# Editing a minibinder against a bacterial single-stranded DNA-binding protein

The target was a bacterial single-stranded DNA-binding protein, from a family that coats and protects exposed DNA. Its binding site lay across several strands and their adjoining loops, with nonpolar and charged side chains close together.

Target sequence: MFNSLILKVMATSTNNTNSFNLSGFVAVNANIRNFEKSSVARFPLSVSRTEANGDESIRKSALVNCECWRKSEDASTFELLKKGKLVQVSGFIRPEEWTSEDGTKHNRIVFVATSVSELSTEKKTDGKKSAKGKASKKKAA

Starting binder, 66 residues in three helices: QSEEMYRLFFAQFPLEELERWYANSAADLREAEARGEPEEYLEDMRAFLRVMREEIEELRRRRAAQ

The predicted pose of the binder on its target:
Amino acid sequence: MFNSLILKVMATSTNNTNSFNLSGFVAVNANIRNFEKSSVARFPLSVSRTEANGDESIRKSALVNCECWRKSEDASTFELLKKGKLVQVSGFIRPEEWTSEDGTKHNRIVFVATSVSELSTEKKTDGKKSAKGKASKKKAA
Amino acid sequence: QSEEMYRLFFAQFPLEELERWYANSAADLREAEARGEPEEYLEDMRAFLRVMREEIEELRRRRAAQ
């Protein structure tokens, strides 16, 4: 009974939203570590938001600490994690703790990407091949 | 301003993790230079690496002082 109530609270917590959906630029190539059956890529995602400030707007930016895991047979995902790529990233967050040599405890938030896709650059390229007027004006003349 | 954002980011990492990241990113810069990437792109990589090196040196000084 007691453990059932705790499990129900944990199931409710599992059903609580712990998800993110972000887009931004990969600030540097991902730092990749390889293990026996998996690899992890860690990368800073540059995320910005324009905020209203009276009659003005202010752009605010942050580097978000992201990680992405893959099995060794999935070779394509990490190719998106190169500097300058515009990506959409979704997943969940988790805390990580570490202790420095002087005994100070640190806590950081890791954004665990379960999905990464290239965003808008491909869509703009596909949608723009005739929009420049170069071919259409030439053909129309 | 970008440098402040980089420093805040690096502050959440232990020294050994930053050292590994620096080495990989330095190799990436050499590779990007060899590919002939635009100078603005390269300068941004150099700025990121410079700020990371500064943080690494600070953490090394703290460890040596202990």

On the target, Val28, Phe43, Pro44 and Leu63 offered a hydrophobic surface, while Arg33, Arg42, Lys83 and Arg108 supplied positive charge. All structures and binding effects described here were computed, not measured. Each variant was made from the baseline, the best design up to that point, and compared with it.

## Glu54 to Arg

Changing Glu54 to Arg in helix 3 left the variant level with the baseline in the prediction. Neither side chain made steady contact with the target, which probably explains why reversing the charge mattered so little. The edit was not kept.

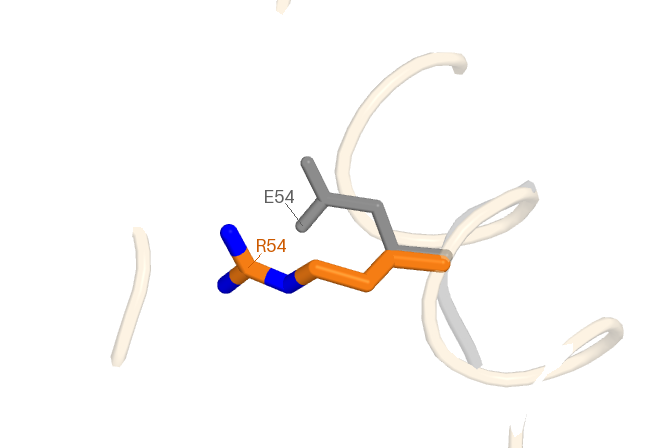
Glu54 to Arg, with the old side chain gray and the new one orange; target residues, blue in close-ups, are too distant to appear here. In every panel, a dashed line is a polar contact in that particular model; a bond that most other predictions lack is treated as absent in the text.

## Phe13 to Met

Phe13 to Met, in the loop after helix 1, came out neither ahead nor behind. The phenyl ring had rested against target Asn65 and Arg108, whereas the flexible methionine only grazed target Trp98 and Arg108. The ring seemed dispensable, but with nothing gained, Phe13 stayed.

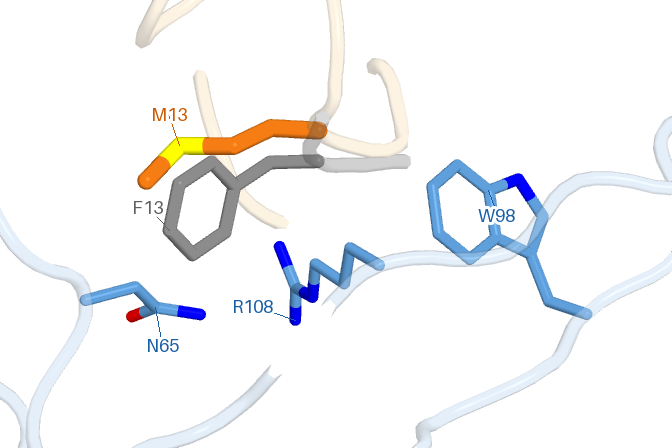
Phe13 to Met, with target Asn65, Trp98 and Arg108.

## Phe13 to Asn

The prediction was also about even for Phe13 to Asn. The small amide hydrogen-bonded to target Asn65 and Arg108 where the ring had packed. Elsewhere, the binder gained backbone hydrogen bonds with target Asn31 but lost its salt bridge to target Lys83. Gains and losses may have cancelled, and the baseline was unchanged.

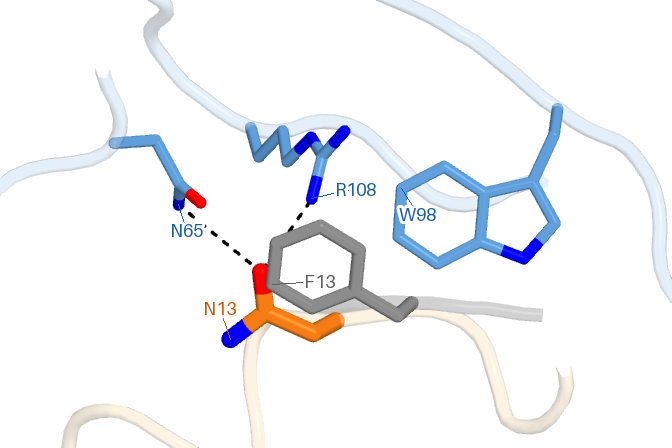
Phe13 to Asn beside target Asn65, Trp98 and Arg108.

## Tyr6 to Val, Ala11 to Lys and Phe48 to Tyr

Combining Tyr6 to Val and Ala11 to Lys in helix 1 with Phe48 to Tyr in helix 3 gave a variant that came out ahead in the prediction. Val6 still touched target Leu63, and position 11 had no steady partner before or after. Tyr48 lay against target Ala27 and Val28, where phenylalanine had met Val28 and Pro44.

New hydrogen bonds also joined binder Gln1 to target Ser46 and binder Trp21 to the backbone of target Asn29. This comparison could not show which edit helped. All three were carried into the new baseline.

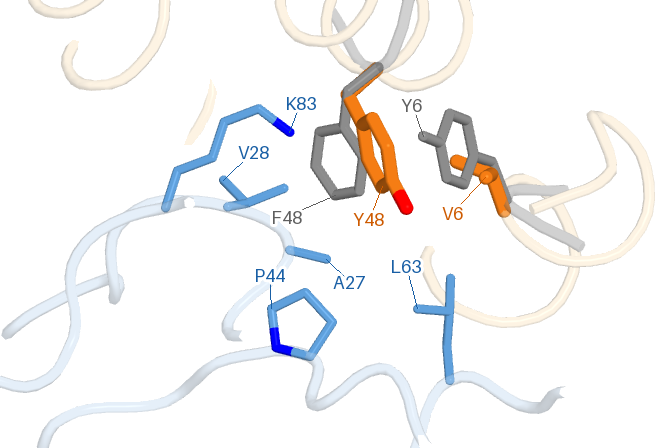
Phe48 to Tyr and Tyr6 to Val, with target Ala27, Val28, Pro44, Leu63 and Lys83.

## Pro38 to Ser

Pro38 to Ser made no clear difference to the prediction. This position, in the loop between helices 2 and 3, had no lasting contact with the target in either form. The loop apparently tolerated losing proline's rigidity, but the edit was not adopted.

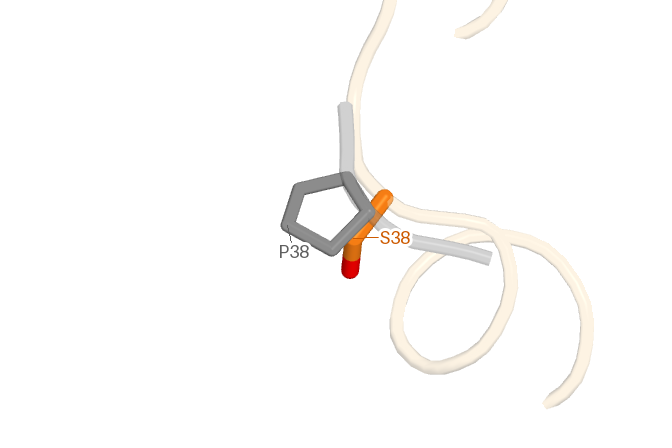
Pro38 to Ser, with no target residue near enough to draw.

## Phe9 to Leu, Phe13 to Val and Glu17 to Gln

With Phe9 to Leu, Phe13 to Val and Glu17 to Gln, the variant came out far behind in the prediction and was dropped. In the baseline, Phe9 in helix 1 had covered target Pro44, Leu63 and Asn65, while Glu17 in helix 2 formed a salt bridge with target Arg42. The edits removed two rings and a charge at once, and the variant could not be placed reliably, so the cause remained open.

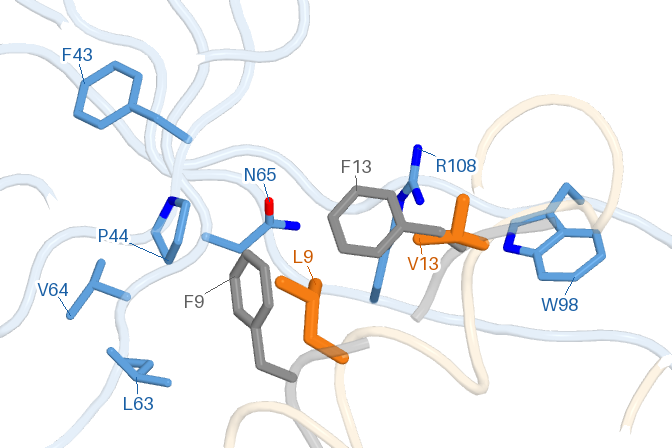
Phe9 to Leu and Phe13 to Val, laid onto the baseline's pose near target Pro44, Leu63, Asn65 and Arg108.

## Phe9 to Leu

On its own, Phe9 to Leu also fell far behind, again without a trustworthy bound structure. Leucine is hydrophobic, but it lacks the broad, flat face that phenylalanine had laid across target Pro44, Leu63 and Asn65. This suggested that the patch needed the size and shape of a ring as well as nonpolar character. Phe9 was retained.

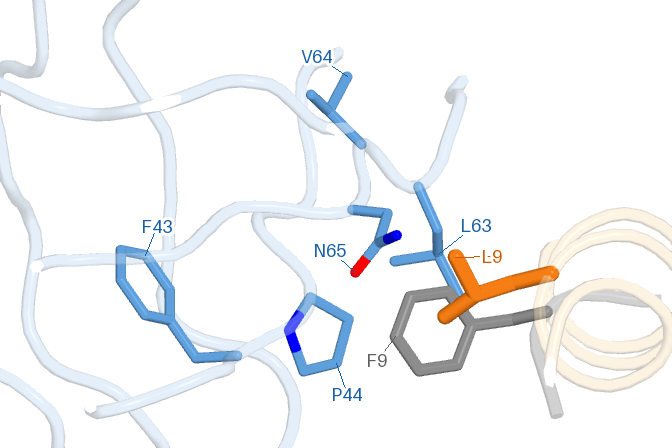
Phe9 to Leu among target Phe43, Pro44, Leu63, Val64 and Asn65.

## Glu17 to Gly, Arg20 to Glu and Asp44 to Glu

The variant carrying Glu17 to Gly, Arg20 to Glu and Asp44 to Glu finished far behind in the prediction. In helix 2, Glu20 turned a like-charge pairing with target Arg33 into a salt bridge, and in helix 3, Glu44 preserved the bridge to target Lys83. Gly17, however, lost the bridge to target Arg42, and glycine tends to destabilize helices. That cost may have outweighed the new pairing. None of the edits was kept.

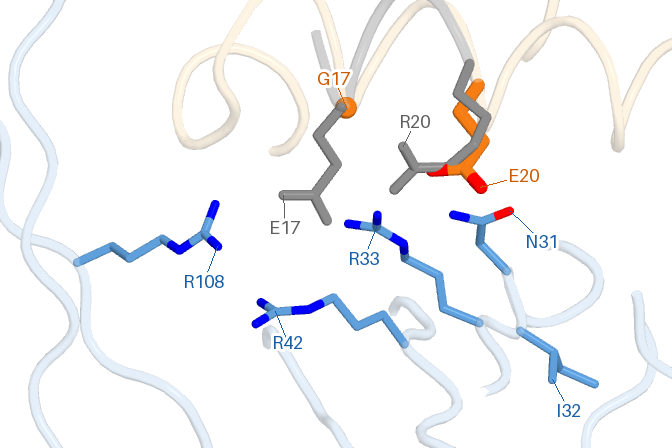
Arg20 to Glu and Glu17 to Gly, with target Asn31, Arg33, Arg42 and Arg108.

## Met5 to His, Tyr48 to Leu and Arg63 to Leu

Met5 to His, Tyr48 to Leu and Arg63 to Leu together put the design far behind the baseline. In helix 1, His5 exchanged packing along target Ser61, Ala62 and Leu63 for a hydrogen bond to Ser61. Leu48 touched target Val28 and Lys83 but not Ala27, and binder Leu63, late in helix 3, gave up the salt bridge to target Glu101. Any of these losses could have contributed, and the variant was discarded.

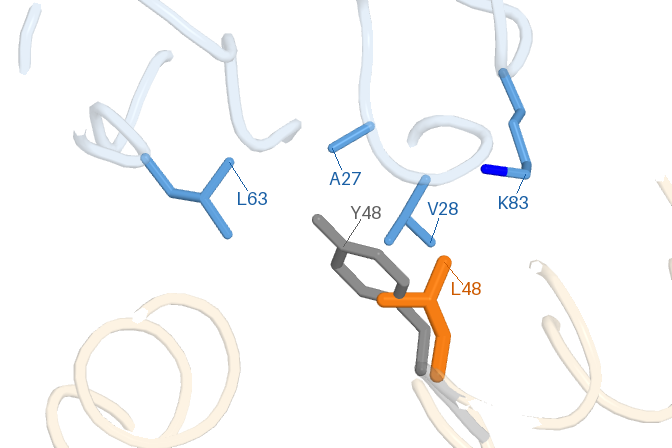
Tyr48 to Leu, with target Ala27, Val28, Leu63 and Lys83.

## Met5 to Ile, Pro14 to Phe and Trp21 to His

After Met5 to Ile, Pro14 to Phe and Trp21 to His, the variant trailed far behind in the prediction. Trp21 in helix 2 had spanned target Asn31, Arg42, Phe43 and Pro44, and Pro14 in the first loop had leaned on target Trp98. The binder now shifted, and none of the three new residues held a steady contact. Shrinking the large indole was a plausible cause, though it was not tested alone. The baseline stood.

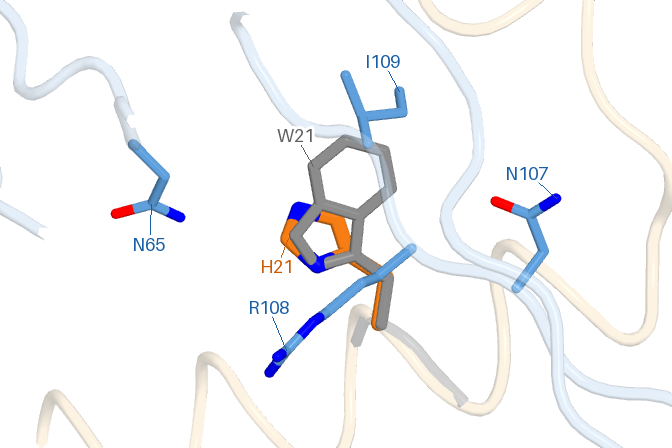
Trp21 to His, with the old binder laid onto the new pose beside target Asn65, Asn107, Arg108 and Ile109.

## Met5 to Tyr, Phe9 to His and Tyr41 to Arg

A variant with Met5 to Tyr, Phe9 to His and Tyr41 to Arg came out far behind and was set aside. Its placement was too uncertain to read new contacts. A polar histidine may have suited the hydrophobic patch under binder Phe9 poorly. Tyr5 also added bulk, and Arg41 put positive charge where helix 3 had met target Lys83.

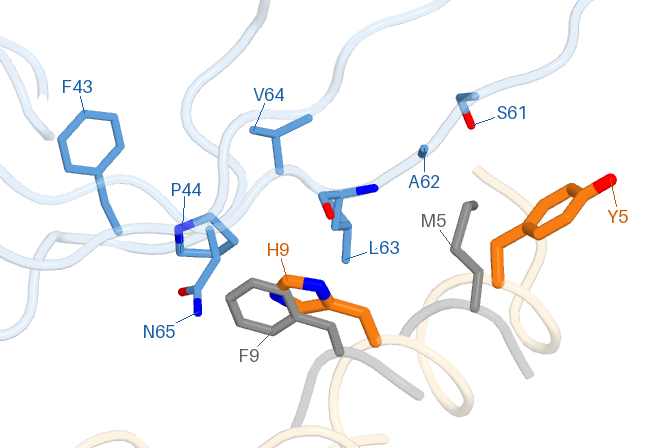
Phe9 to His and Met5 to Tyr near target Pro44, Ser61, Ala62, Leu63 and Asn65.

## Tyr48 to Leu

Tyr48 to Leu alone was enough to leave the design far behind in the prediction. Leucine held on to target Val28 but lost Ala27, and the hydrogen bonds from binder Gln1 and Trp21 disappeared. Tyrosine thus seemed to help seat the wider interface, and it was kept. Its loss could also account for the earlier triple variant containing this edit.

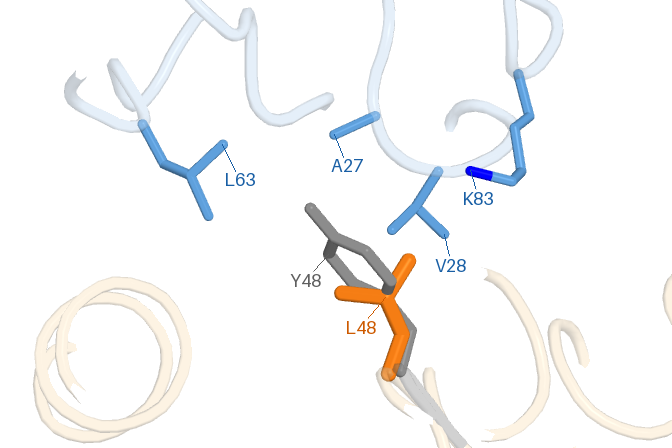
Tyr48 to Leu beside target Ala27, Val28, Leu63 and Lys83.

## Gln12 to Asp, Glu17 to His and Gln66 to Lys

For Gln12 to Asp, Glu17 to His and Gln66 to Lys, the prediction came out far behind, with no dependable binding arrangement. Gln12, at the end of helix 1, had made packing contact and a backbone hydrogen bond with target Arg108, and the terminal Gln66 had touched target Asp102. Histidine also removed the negative charge facing target Arg42. These effects could not be separated, and no edit was carried forward.

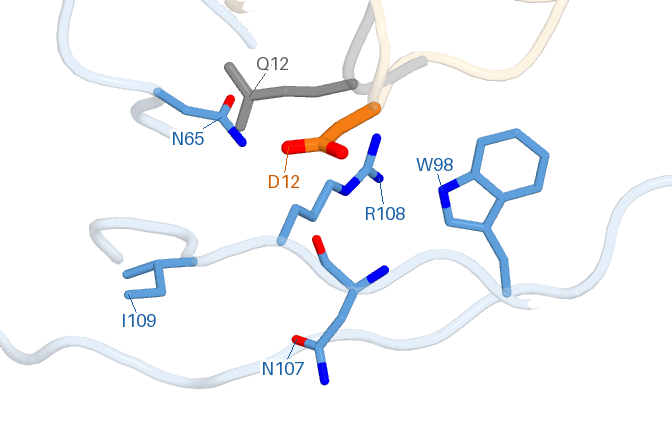
Gln12 to Asp, laid onto the baseline's pose near target Asn65, Trp98 and Arg108.

## Gln1 to Ile, Phe9 to Met and Phe10 to Tyr

Gln1 to Ile, Phe9 to Met and Phe10 to Tyr landed far behind as a set and were rejected. At the binder's N-terminus, Ile1 packed along target Ser61, Ala62 and Leu63 but lost the hydrogen bond to Ser46. Met9 reached target Pro44 and Leu63 but not Asn65, while position 10 only brushed target Val28 either way. The result fitted a need for Phe9, without isolating it.

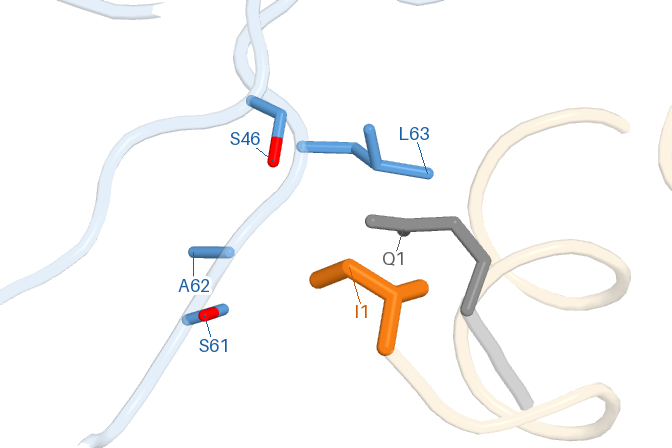
Gln1 to Ile, with target Ser46, Ser61, Ala62 and Leu63.

## Tyr48 to Phe

Reverting Tyr48 to Phe sent the variant far behind in the prediction. The ring still met target Ala27 and Val28 and even added Leu63, but binder Tyr41 lost its hydrogen bond to the backbone of target Lys83. Only a hydroxyl had been removed, so that group probably helped position helix 3, although the contacts did not fully explain so large a drop. Tyr48 stayed.

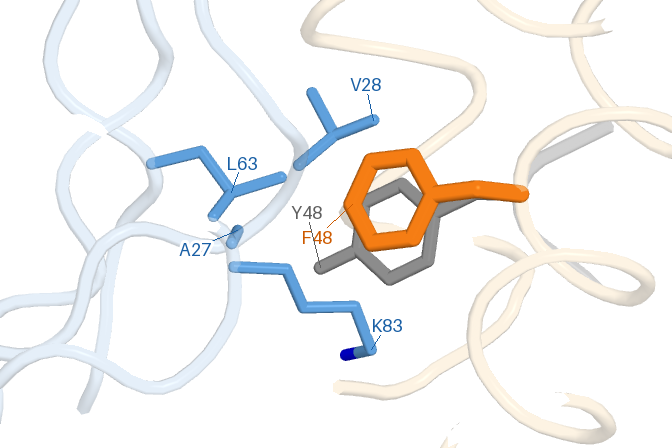
Tyr48 to Phe among target Ala27, Val28, Leu63 and Lys83.

## Arg63 to Asn

Arg63 to Asn roughly tied with the baseline. A hydrogen bond to target Glu101 replaced the salt bridge, suggesting that a neutral polar contact served about as well at this end of helix 3. Arg63 remained in the binder.

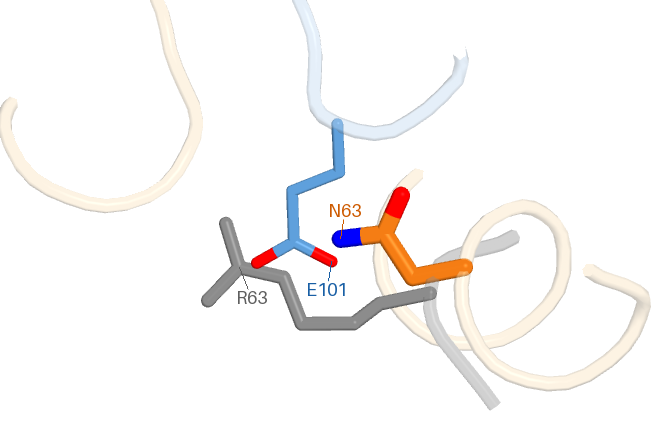
Arg63 to Asn beside target Glu101.

## Glu17 to Tyr, Tyr41 to Asp and Met45 to Trp

The prediction placed Glu17 to Tyr, Tyr41 to Asp and Met45 to Trp, made together, far behind. Tyr17 lay against target Asn31, Arg33 and Arg42 but could form no salt bridge. In helix 3, Trp45 still touched target Lys83, whereas the short Asp41 lost hold of it despite its opposite charge. The added rings apparently did not make up for the lost contacts, and the baseline was retained.

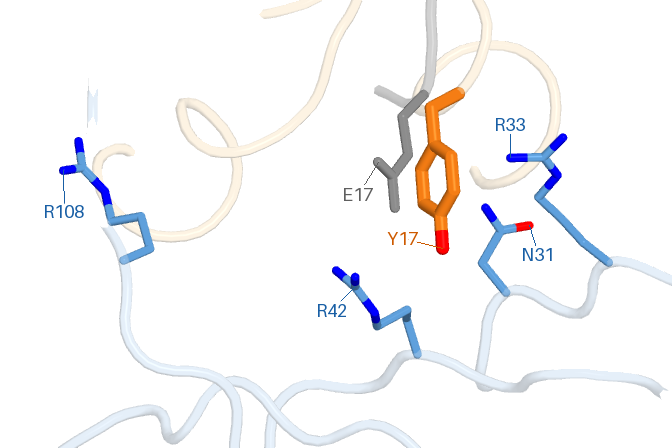
Glu17 to Tyr, with target Asn31, Arg33, Arg42 and Arg108.

## Val6 to Tyr

Val6 to Tyr, which restored the starting residue, came out ahead in the prediction. Valine had touched only target Leu63, while tyrosine reached Val28 too, probably covering the hydrophobic surface more fully. Binder Tyr48 meanwhile traded contact with target Ala27 for Lys83. This variant became the baseline, showing that an edit carried along in a successful group can still be worth undoing.

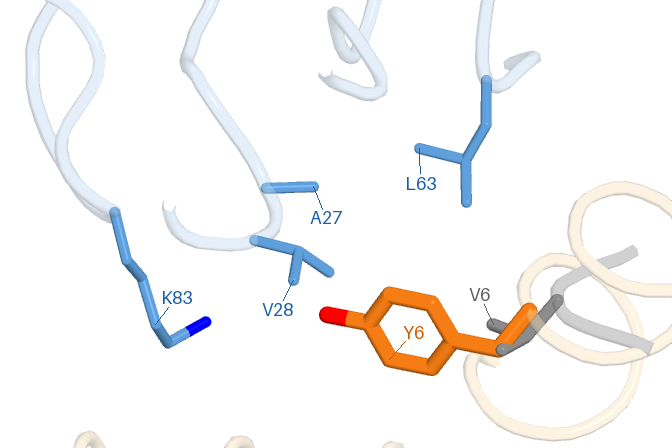
Val6 to Tyr, with target Ala27, Val28, Leu63 and Lys83.

## Pro14 to Trp, Met45 to Glu and Gln66 to Asn

Against that baseline, Pro14 to Trp, Met45 to Glu and Gln66 to Asn came out far behind. Trp14 still met target Trp98, Glu45 replaced packing against target Lys83 with a salt bridge, and Asn66 scarcely reached target Asp102. Binder Trp21 also lost contact with target Val28 and its hydrogen bond to Asn29. That disturbance may have cost more than the new bridge gave, and the edits were dropped.

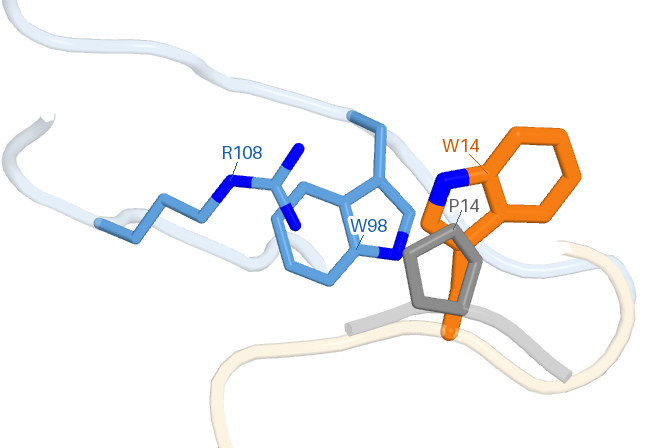
Pro14 to Trp beside target Trp98 and Arg108.

## The resulting design

The best design overall was the Val6 to Tyr variant, which differed from the start only by Ala11 to Lys and Phe48 to Tyr. It came out far ahead of the start in the prediction, with a confidently modelled interface.

Final sequence: QSEEMYRLFFKQFPLEELERWYANSAADLREAEARGEPEEYLEDMRAYLRVMREEIEELRRRRAAQ

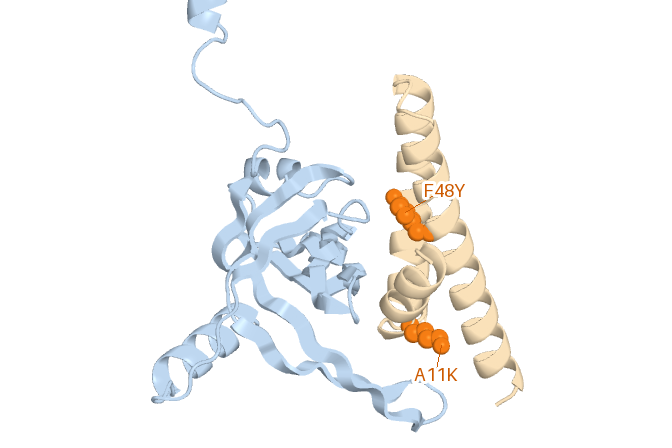
The whole final complex, with the target pale blue, the binder pale orange and the side chains that differ from the start as orange spheres.

## What this target wants from a binder

The predictions favored aromatic side chains over the target's hydrophobic surface. The clearest cases, each supported by single edits, were binder Phe9 on target Pro44, Leu63 and Asn65, binder Tyr48 on target Val28 and Lys83, and binder Tyr6 across target Val28 and Leu63.

Less directly, they favored a large indole at binder position 21, an acid at 17 facing target Arg42 and Arg108, methionine at 5 along the target's strand, and binder Tyr41 and Met45 against target Lys83. These positions were only edited in groups, so their individual importance remained an inference. Binder positions 13, 38, 54 and 63 tolerated the single edits tried, and Lys11 had no demonstrated role.

The changes to avoid, by these predictions, are replacing the binder's rings at 6, 9 or 48 with smaller aliphatic side chains, removing the hydroxyl of Tyr48, and probably giving up the charge of Glu17. New salt bridges did not rescue variants that disturbed these contacts.